An antibody Fv against a glutaredoxin domain-containing protein from Clostridium botulinum

We start with an antibody Fv that sits across a helix and the following loop of its target, a glutaredoxin domain-containing protein from Clostridium botulinum. Every structure and outcome here comes from computation, with no assay behind it.

The target: MIKVIGKENCPKCYITKKRLTDNEINFQYIDFEKDLNEKEQNEYISIARKQGQMALPLLFKNNTLVKTEDIL

The starting design: VH: QVQLQQSGAELAKPGASVNLSCKASGYTFTSQGMHWVKQRPGQGLEWIGYINPKTGDTSYNQQFKDKATLTADKSSSTAYMQLSRLTYEDSSVYYCARGNQEEDDDYWYLDVWGTGTTVTVSS VL: DVLMTQIPLSLPVSLGDQASISCRSSQNIQRSNGKNLLEWYLQKPGQSPKLLIYKATNRFSGVPDRFSGSGSGTDFTLKISRVEAEDLGVYYCFQDYQFTATFGSGTKLEIK

The predicted pose of the binder on its target:
């Protein structure tokens, strides 16, 4: 199960979706600003910060934060 | 002793680009994030962005997203910031600062600062 | 973006005075686990900024106990119980709650 957390006006988010789609990888896309409440946003930010990441997109494989390269 | 050594003063013309460096010593460069901060003469501090030196991942203040490009070179333990399409508003002191973070913590703070690099944009 | 409003912008004091600096965030910057992601920095004249307080209340190593931080959520205060000459400079609050970070506008602590 691949999950991508992104937002609008995010070039990296667009590129990530395109790379996954072009490689025929199924994924769930979640909009950080539109689909998540403040509590959920904070939980994702905390997970990202523990891994030294301060930017969207966030990619999860089986609930583990991963990089795009780890999926492709 | 943890130190961040920044490159020397830059004089540039409008429209040009400059590349500022921040060399880290006294700790494992890839273990902590690197932040960049702008200070215009007589003004306050503005956070520019962050780079993870291990992965190369970046985050930017939206106001600097088209101005600043952050990179890191693991082999020389050096972080870089390129400022592009310079204007008179870019004349400032630019600091790098280490984001100290404990293992498995979702919190960090800017505990070590460089001495700053002055960029002057003039005709 | 989270906006940080500092009051006052300038704080003239005599040595030995108590000083109090306020910082207000435009949104709650407390994590669900109770951590307030707010720091205080001091920039002395001609120097780089230095960390004073992290997580709103924790003094950084080497910071004198005359400095104390308090507050939570949106309202934070830095107090100096007895101002010394080495404390003069500009104080900044700083938040890094979401993916972006923001400094306050600064408070200049200076001699009357």
């Amino acid at each position: 199960m691949i999950k991508v957390i992104g937002k609008e006006n995010c070039p990296k988010c667009y590129i990530t979706k395109k790379r996954l789609t072009d490689n025929e990888i199924n994924f769930q896309y979640i909009d950080f600003e539109k689909d998540l409440n403040e509590k959920e946003q904070n939980e994702y930010i905390s997970i990202a910060r523990k891994q030294g990441q301060m930017a969207l997109p966030l990619l999860f494989k089986n609930n583990t934060l991963v990089k795009t390269e780890d999926i492709l | 002793q943890v130190q961040l050594q920044q490159s020397g003063a830059e004089l540039a013309k409008p429209g040009a680009s400059v590349n500022l460096s921040c060399k880290a010593s006294g700790y494992t460069f890839t273990s902590q994030g690197m932040h960049w901060v702008k200070q215009r003469p007589g003004q306050g501090l503005e956070w520019i962005g962050y780079i993870n030196p291990k992965t190369g991942d970046t985050s930017y203040n939206q106001q600097f997203k088209d101005k600043a490009t952050l990179t890191a070179d693991k082999s020389s333990s050096t972080a870089y910031m390129q400022l592009s399409r310079l204007t008179y508003e870019d004349s400032s002191v630019y600091y790098c600062a280490r984001g100290n973070q404990e293992e498995d913590d979702d919190y960090w703070y800017l505990d070590v600062w460089g001495t700053g690099t002055t960029v002057t944009v003039s005709s | 973006d989270v906006l940080m409003t500092q009051i006052p912008l300038s704080l003239p004091v005599s040595l030995g005075d108590q000083a109090s600096i306020s910082c207000r965030s435009s949104q709650n910057i407390q994590r669900s686990n109770g951590k307030n992601l707010l720091e205080w920095y001091l920039q002395k004249p001609g120097q780089s900024p230095k960390l004073l307080i992290y997580k709103a209340t924790n003094r950084f190593s080497g910071v004198p106990d005359r400095f104390s931080g308090s507050g939570s959520g949106t309202d934070f205060t830095l107090k100096i119980s007895r101002v010394e000459a080495e404390d003069l400079g500009v104080y900044y609050c700083f938040q890094d709650y979401q993916f972006t970070a923001t400094f306050g506008s600064g408070t200049k602590l200076e001699i009357k």

Numbering is sequential along each chain. Binder residues carry VH or VL, and the rest are the target's.

On the helix, VL Tyr97 meets Asn42, VH Asp106 hydrogen-bonds to Ser46, and VL Asp96 forms a salt bridge with Arg49. On the loop, VH Tyr50 and VH Asn52 bond to the backbone of Gly52, and VH Ser59 to that of Met54. VH Trp108 and VL Phe99 touch both regions. Each variant is built on and compared with the best design so far, which we call the template.

We begin with VL Arg31Phe, and the predicted effect is strongly favorable for binding. The arginine holds a positive charge near Arg49, whereas the phenylalanine lies against Asn42, Ile45 and Arg49. Trading repulsion for packing probably outweighs the loss of VL Gln98's backbone bond to Arg49 and VL Phe99's contact with Ala48. This becomes the template.

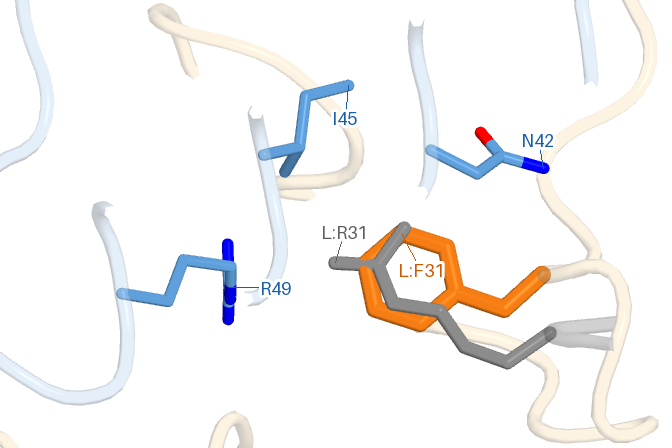
VL Arg31Phe, with the old side chain gray, the new one orange, and target residues Asn42, Ile45 and Arg49 blue. Here and below, any dashes link polar atoms that lie close in one sampled model; the text counts only contacts that most of the models share.

With VL Ser32Arg, VL Tyr97Leu and VL Ala101Gly, the binder is expected to bind more tightly. The serine has no stable partner, but the arginine forms a salt bridge with Glu43 and a hydrogen bond to Ser46, despite nearby Lys50. The leucine exchanges the tyrosine's Asn42 contacts for hydrophobic Ile45, and the glycine makes no lasting contact. Better coverage of the helix may explain the gain, though we cannot credit any one change. All three carry forward.

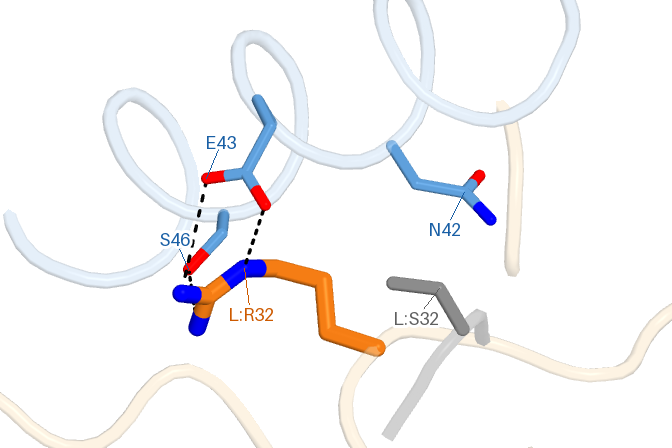
VL Ser32Arg beside target residues Asn42, Glu43 and Ser46.

The next variant pairs VH Thr58Ile with VL Phe99Leu; predicted affinity falls far below the template's. Either residue at VH 58 only grazes Lys12 and Ala55. The phenylalanine, however, spans Phe32, Ile45, Met54, Ala55 and Leu56, while leucine reaches only Met54 and Leu56. VH Ser59 also loses its bond to Met54. An underfilled hydrophobic patch is the likely cause, and the template stays.

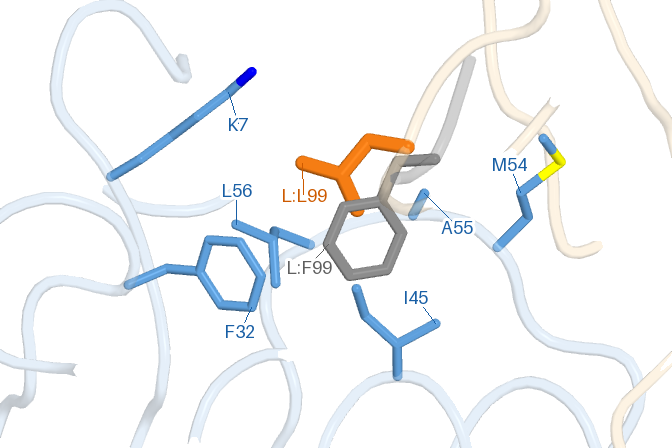
VL Phe99Leu among target residues Phe32, Ile45, Met54, Ala55 and Leu56.

With VH Tyr50Asp, VH Asn52Tyr and VL Phe99Tyr, the modelled binder holds the target much less firmly. The original residues bond to the backbone of Gln51 and Gly52 and cover the hydrophobic patch. The variant cannot be placed reliably, so we can only suspect disrupted backbone bonds or a hydroxyl poorly suited to nonpolar surroundings.

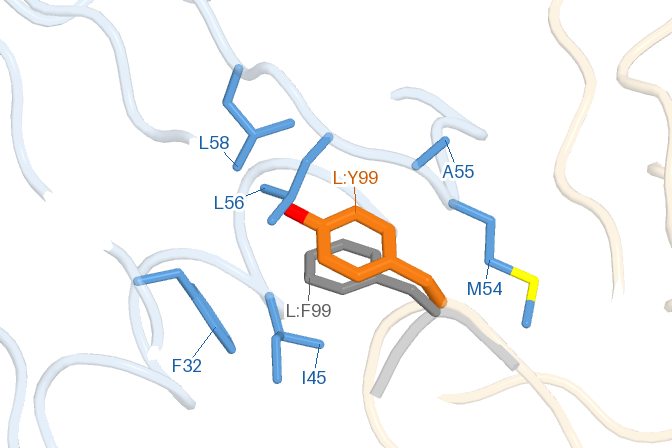
VL Phe99Tyr laid onto the template's pose, near target residues Phe32, Ile45, Met54 and Leu56.

For VH Asp106Ser with VH Trp108Tyr, the computed effect is strongly unfavorable for binding. In the template, the aspartate engages Ser46, Arg49 and Lys50, and the tryptophan rests on Arg49 and Met54. Shrinking both and removing a negative charge beside basic residues could be costly, but the new pose is too uncertain to confirm that.

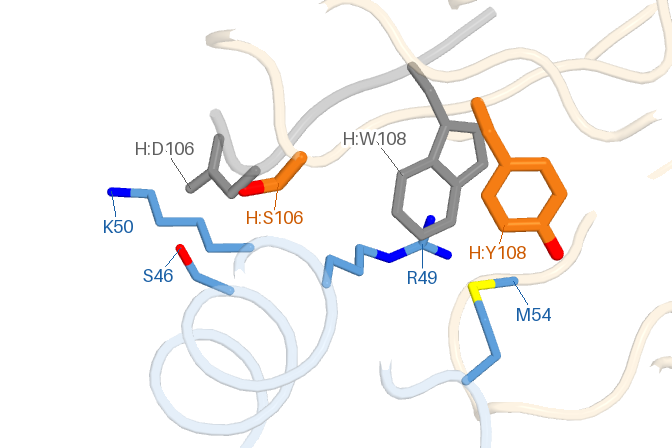
VH Asp106Ser and VH Trp108Tyr with target residues Ser46, Arg49, Lys50 and Met54.

With VL Gln30Leu, the binder is expected to bind about as tightly as before. A backbone hydrogen bond to Asn42 gives way to a glancing contact, apparently at little cost. We keep the glutamine.

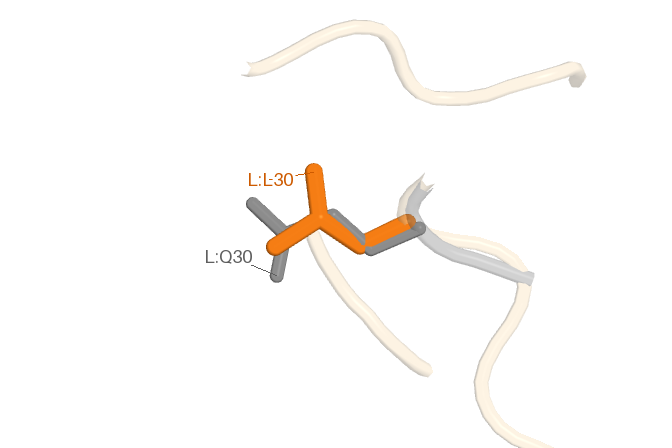
VL Gln30Leu, with no target residue near enough to draw.

Now take VL Leu97Trp with VL Phe99Leu; predicted affinity drops sharply relative to the template. The tryptophan lies against Glu38 instead of Ile45, and VL Asn28 loses its bond to Glu38. Leucine at VL 99 retains only Ile45 and Met54. Both changes thin the hydrophobic packing, so both may contribute.

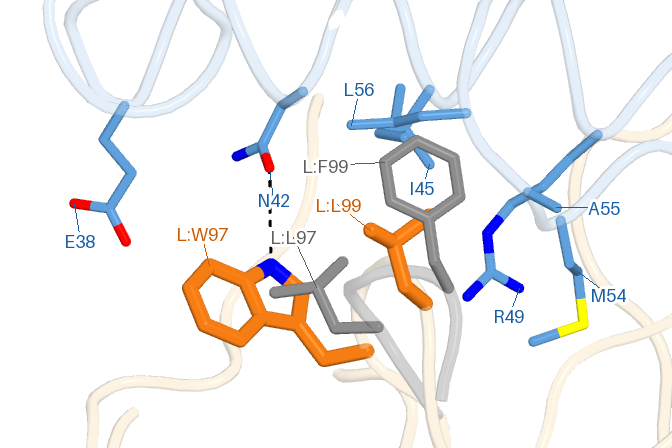
VL Leu97Trp and VL Phe99Leu with target residues including Glu38, Ile45, Met54 and Leu56.

With VH Gln101Lys, VH Asp105Leu and VL Thr100Phe, the predicted hold on the target is far weaker. The glutamine bonds to Arg49's backbone, the aspartate skirts Arg49 and Lys50, and the threonine brushes Met54. No dependable pose emerges, although making the VH loop more positive beside basic target residues is a plausible liability.

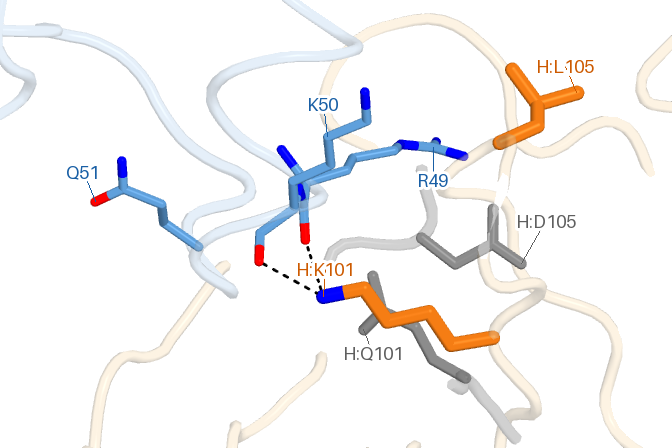
VH Gln101Lys and VH Asp105Leu near target residues Arg49, Lys50 and Gln51.

Next come VH Tyr50Gly and VL Arg32Gly, whose predicted effect on binding is very unfavorable. Removing the tyrosine gives up the Gly52 backbone bond and most of its Met54 contact, while VH Trp47 and VH Trp108 also come off Met54. Removing the arginine gives up contacts with Asn42, Glu43 and Ser46. This variant cannot tell us which loss matters more.

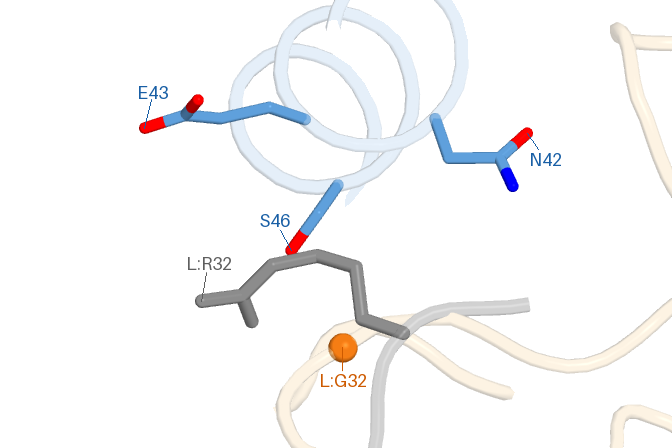
VL Arg32Gly beside target residues Asn42, Glu43 and Ser46.

With VL Gln98Lys and VL Thr100Met, the binder is expected to bind more tightly. The glutamine's bond to Gln41 and packing against Ile45 give way to faint lysine contacts with those residues and Glu38. Methionine, like threonine, only brushes Met54. The contacts do not explain the gain. Both changes enter the template.

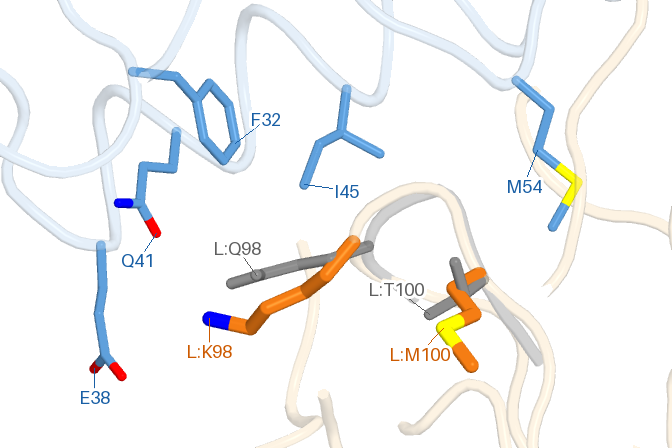
VL Gln98Lys and VL Thr100Met with target residues Phe32, Glu38, Gln41, Ile45 and Met54.

Consider VH Asp57Glu with VH Asp106Thr; computed affinity decreases relative to the template. VH 57 stays peripheral, shifting from Gln53 and Lys67 toward Lys12. The threonine preserves the aspartate's packing and backbone bond to Arg49, but lacks its hydrogen bond to Ser46 and its charge beside Lys50. Those losses may account for the decline.

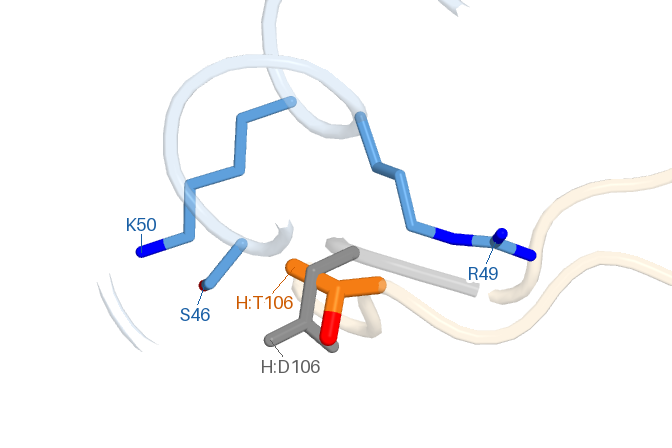
VH Asp106Thr beside target residues Ser46, Arg49 and Lys50.

With VL Asp96Pro alone, the modelled binder grips the target far less firmly. The backbone bond to Arg49 survives, but the salt bridge and Met54 packing disappear, and VH contacts with Gln51, Gly52 and Met54 loosen. New interactions with Lys67 and Gln41 do not compensate. The missing charge probably matters, and proline's rigidity may add to the cost.

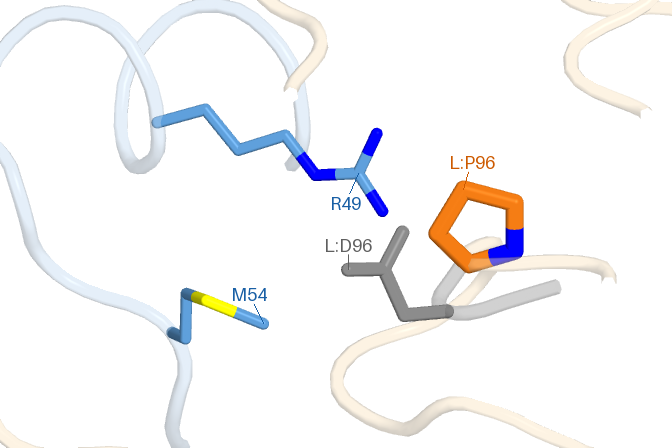
VL Asp96Pro with target residues Arg49 and Met54.

For VH Asp57Asn, the predicted effect is roughly neutral for binding. The aspartate hardly reaches Gln53 and Lys67, while the asparagine settles against Gln53. A negative charge seems dispensable here, and the template is unchanged.

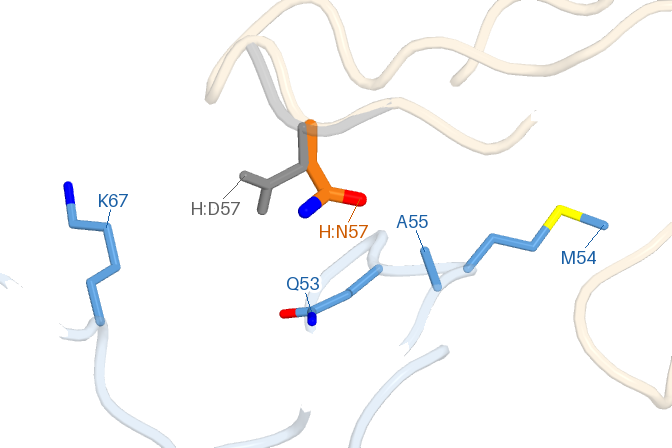
VH Asp57Asn near target residues Gln53, Met54, Ala55 and Lys67.

With VH Ser59Tyr, VL Asp96Glu and VL Gly101Trp, the binder is expected to bind much less tightly. Glutamate keeps the Arg49 salt bridge but leaves Met54. Both new rings press against Met54, while the serine's bond to its backbone disappears, VH Trp47 loses Met54, and VH Tyr50 loses Gly52. The added bulk appears to crowd out the loop's existing partners.

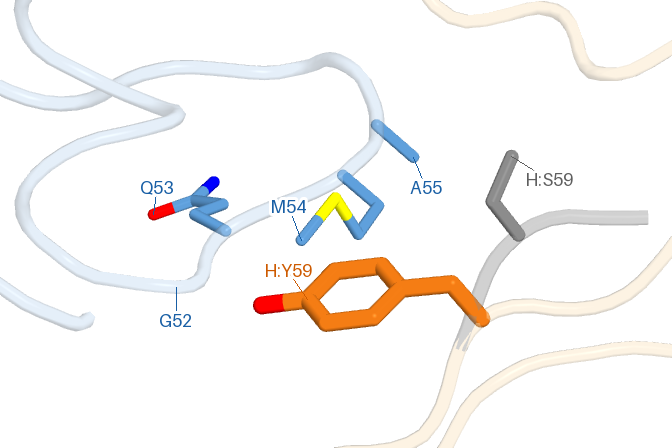
VH Ser59Tyr beside target residues Gly52, Gln53, Met54 and Ala55.

Another variant combines VH Asn100Tyr with VL Arg32Ile; predicted affinity about matches the template's. Neither residue at VH 100 engages the target consistently. Isoleucine still lies against Asn42 and Glu43, without the salt bridge or the Ser46 bond, which suggests that packing may be enough here. Neither change is kept.

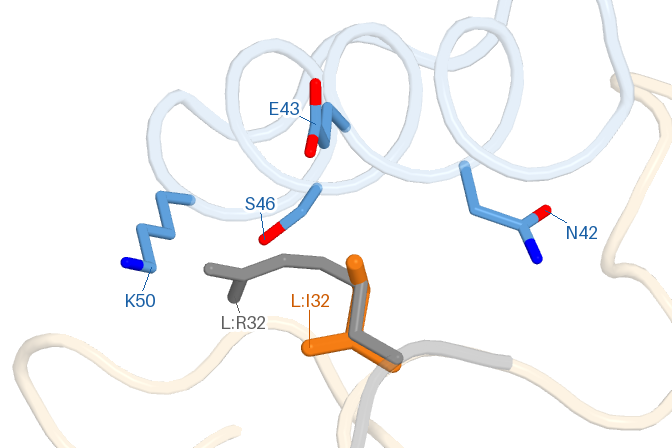
VL Arg32Ile with target residues Asn42, Glu43, Ser46 and Lys50.

With VL Gln30Tyr and VL Phe99Asn, the binder is predicted to hold the target much less firmly. There is no trustworthy pose to inspect. VL 30, whose backbone bonds to Asn42, has tolerated leucine, so suspicion falls mainly on putting small, polar asparagine where phenylalanine covers the hydrophobic patch.

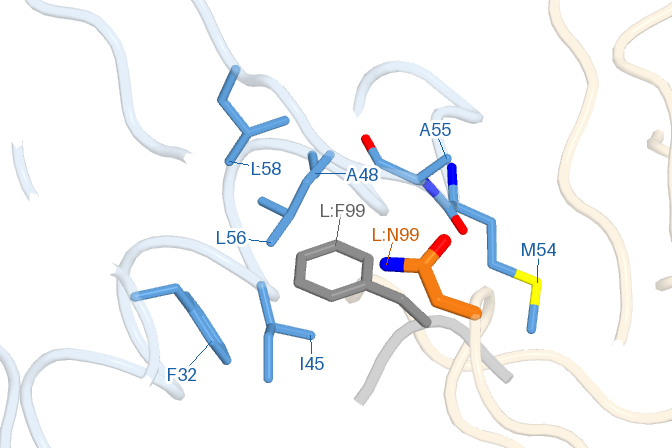
VL Phe99Asn laid onto the template's pose, near target residues Phe32, Ile45, Met54 and Leu56.

The best design overall therefore carries VL Arg31Phe, VL Ser32Arg, VL Tyr97Leu, VL Gln98Lys, VL Thr100Met and VL Ala101Gly, with VH unchanged. Its interface is modelled with confidence, and it is predicted to bind far better than the start.

Its sequence: VH: QVQLQQSGAELAKPGASVNLSCKASGYTFTSQGMHWVKQRPGQGLEWIGYINPKTGDTSYNQQFKDKATLTADKSSSTAYMQLSRLTYEDSSVYYCARGNQEEDDDYWYLDVWGTGTTVTVSS VL: DVLMTQIPLSLPVSLGDQASISCRSSQNIQFRNGKNLLEWYLQKPGQSPKLLIYKATNRFSGVPDRFSGSGSGTDFTLKISRVEAEDLGVYYCFQDLKFMGTFGSGTKLEIK

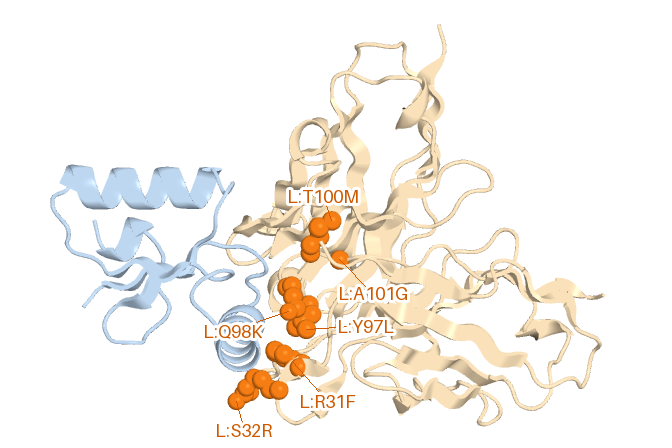
The whole final complex, with the target pale blue, the binder pale orange, and side chains that differ from the start as orange spheres.

So what does this target want? Along the helix, the predictions favor nonpolar packing near Asn42 and Ile45, most clearly phenylalanine in place of arginine at VL 31. Leucine at VL 97 and a substantial side chain at VL 32 fit that picture. They favor aspartate at VL 96 to pair with Arg49, and probably at VH 106 beside Ser46 and Lys50. From combined changes, we infer a preference for phenylalanine at VL 99 over the hydrophobic patch, large aromatics at VH 50 and VH 108, and small hydrogen-bonding residues at VH 52 and VH 59 along the loop's backbone. VL 30 and VH 57 allow some freedom. The predictions argue against positive charge close to Arg49, smaller or more polar residues on the hydrophobic patch, and extra bulky rings around Met54.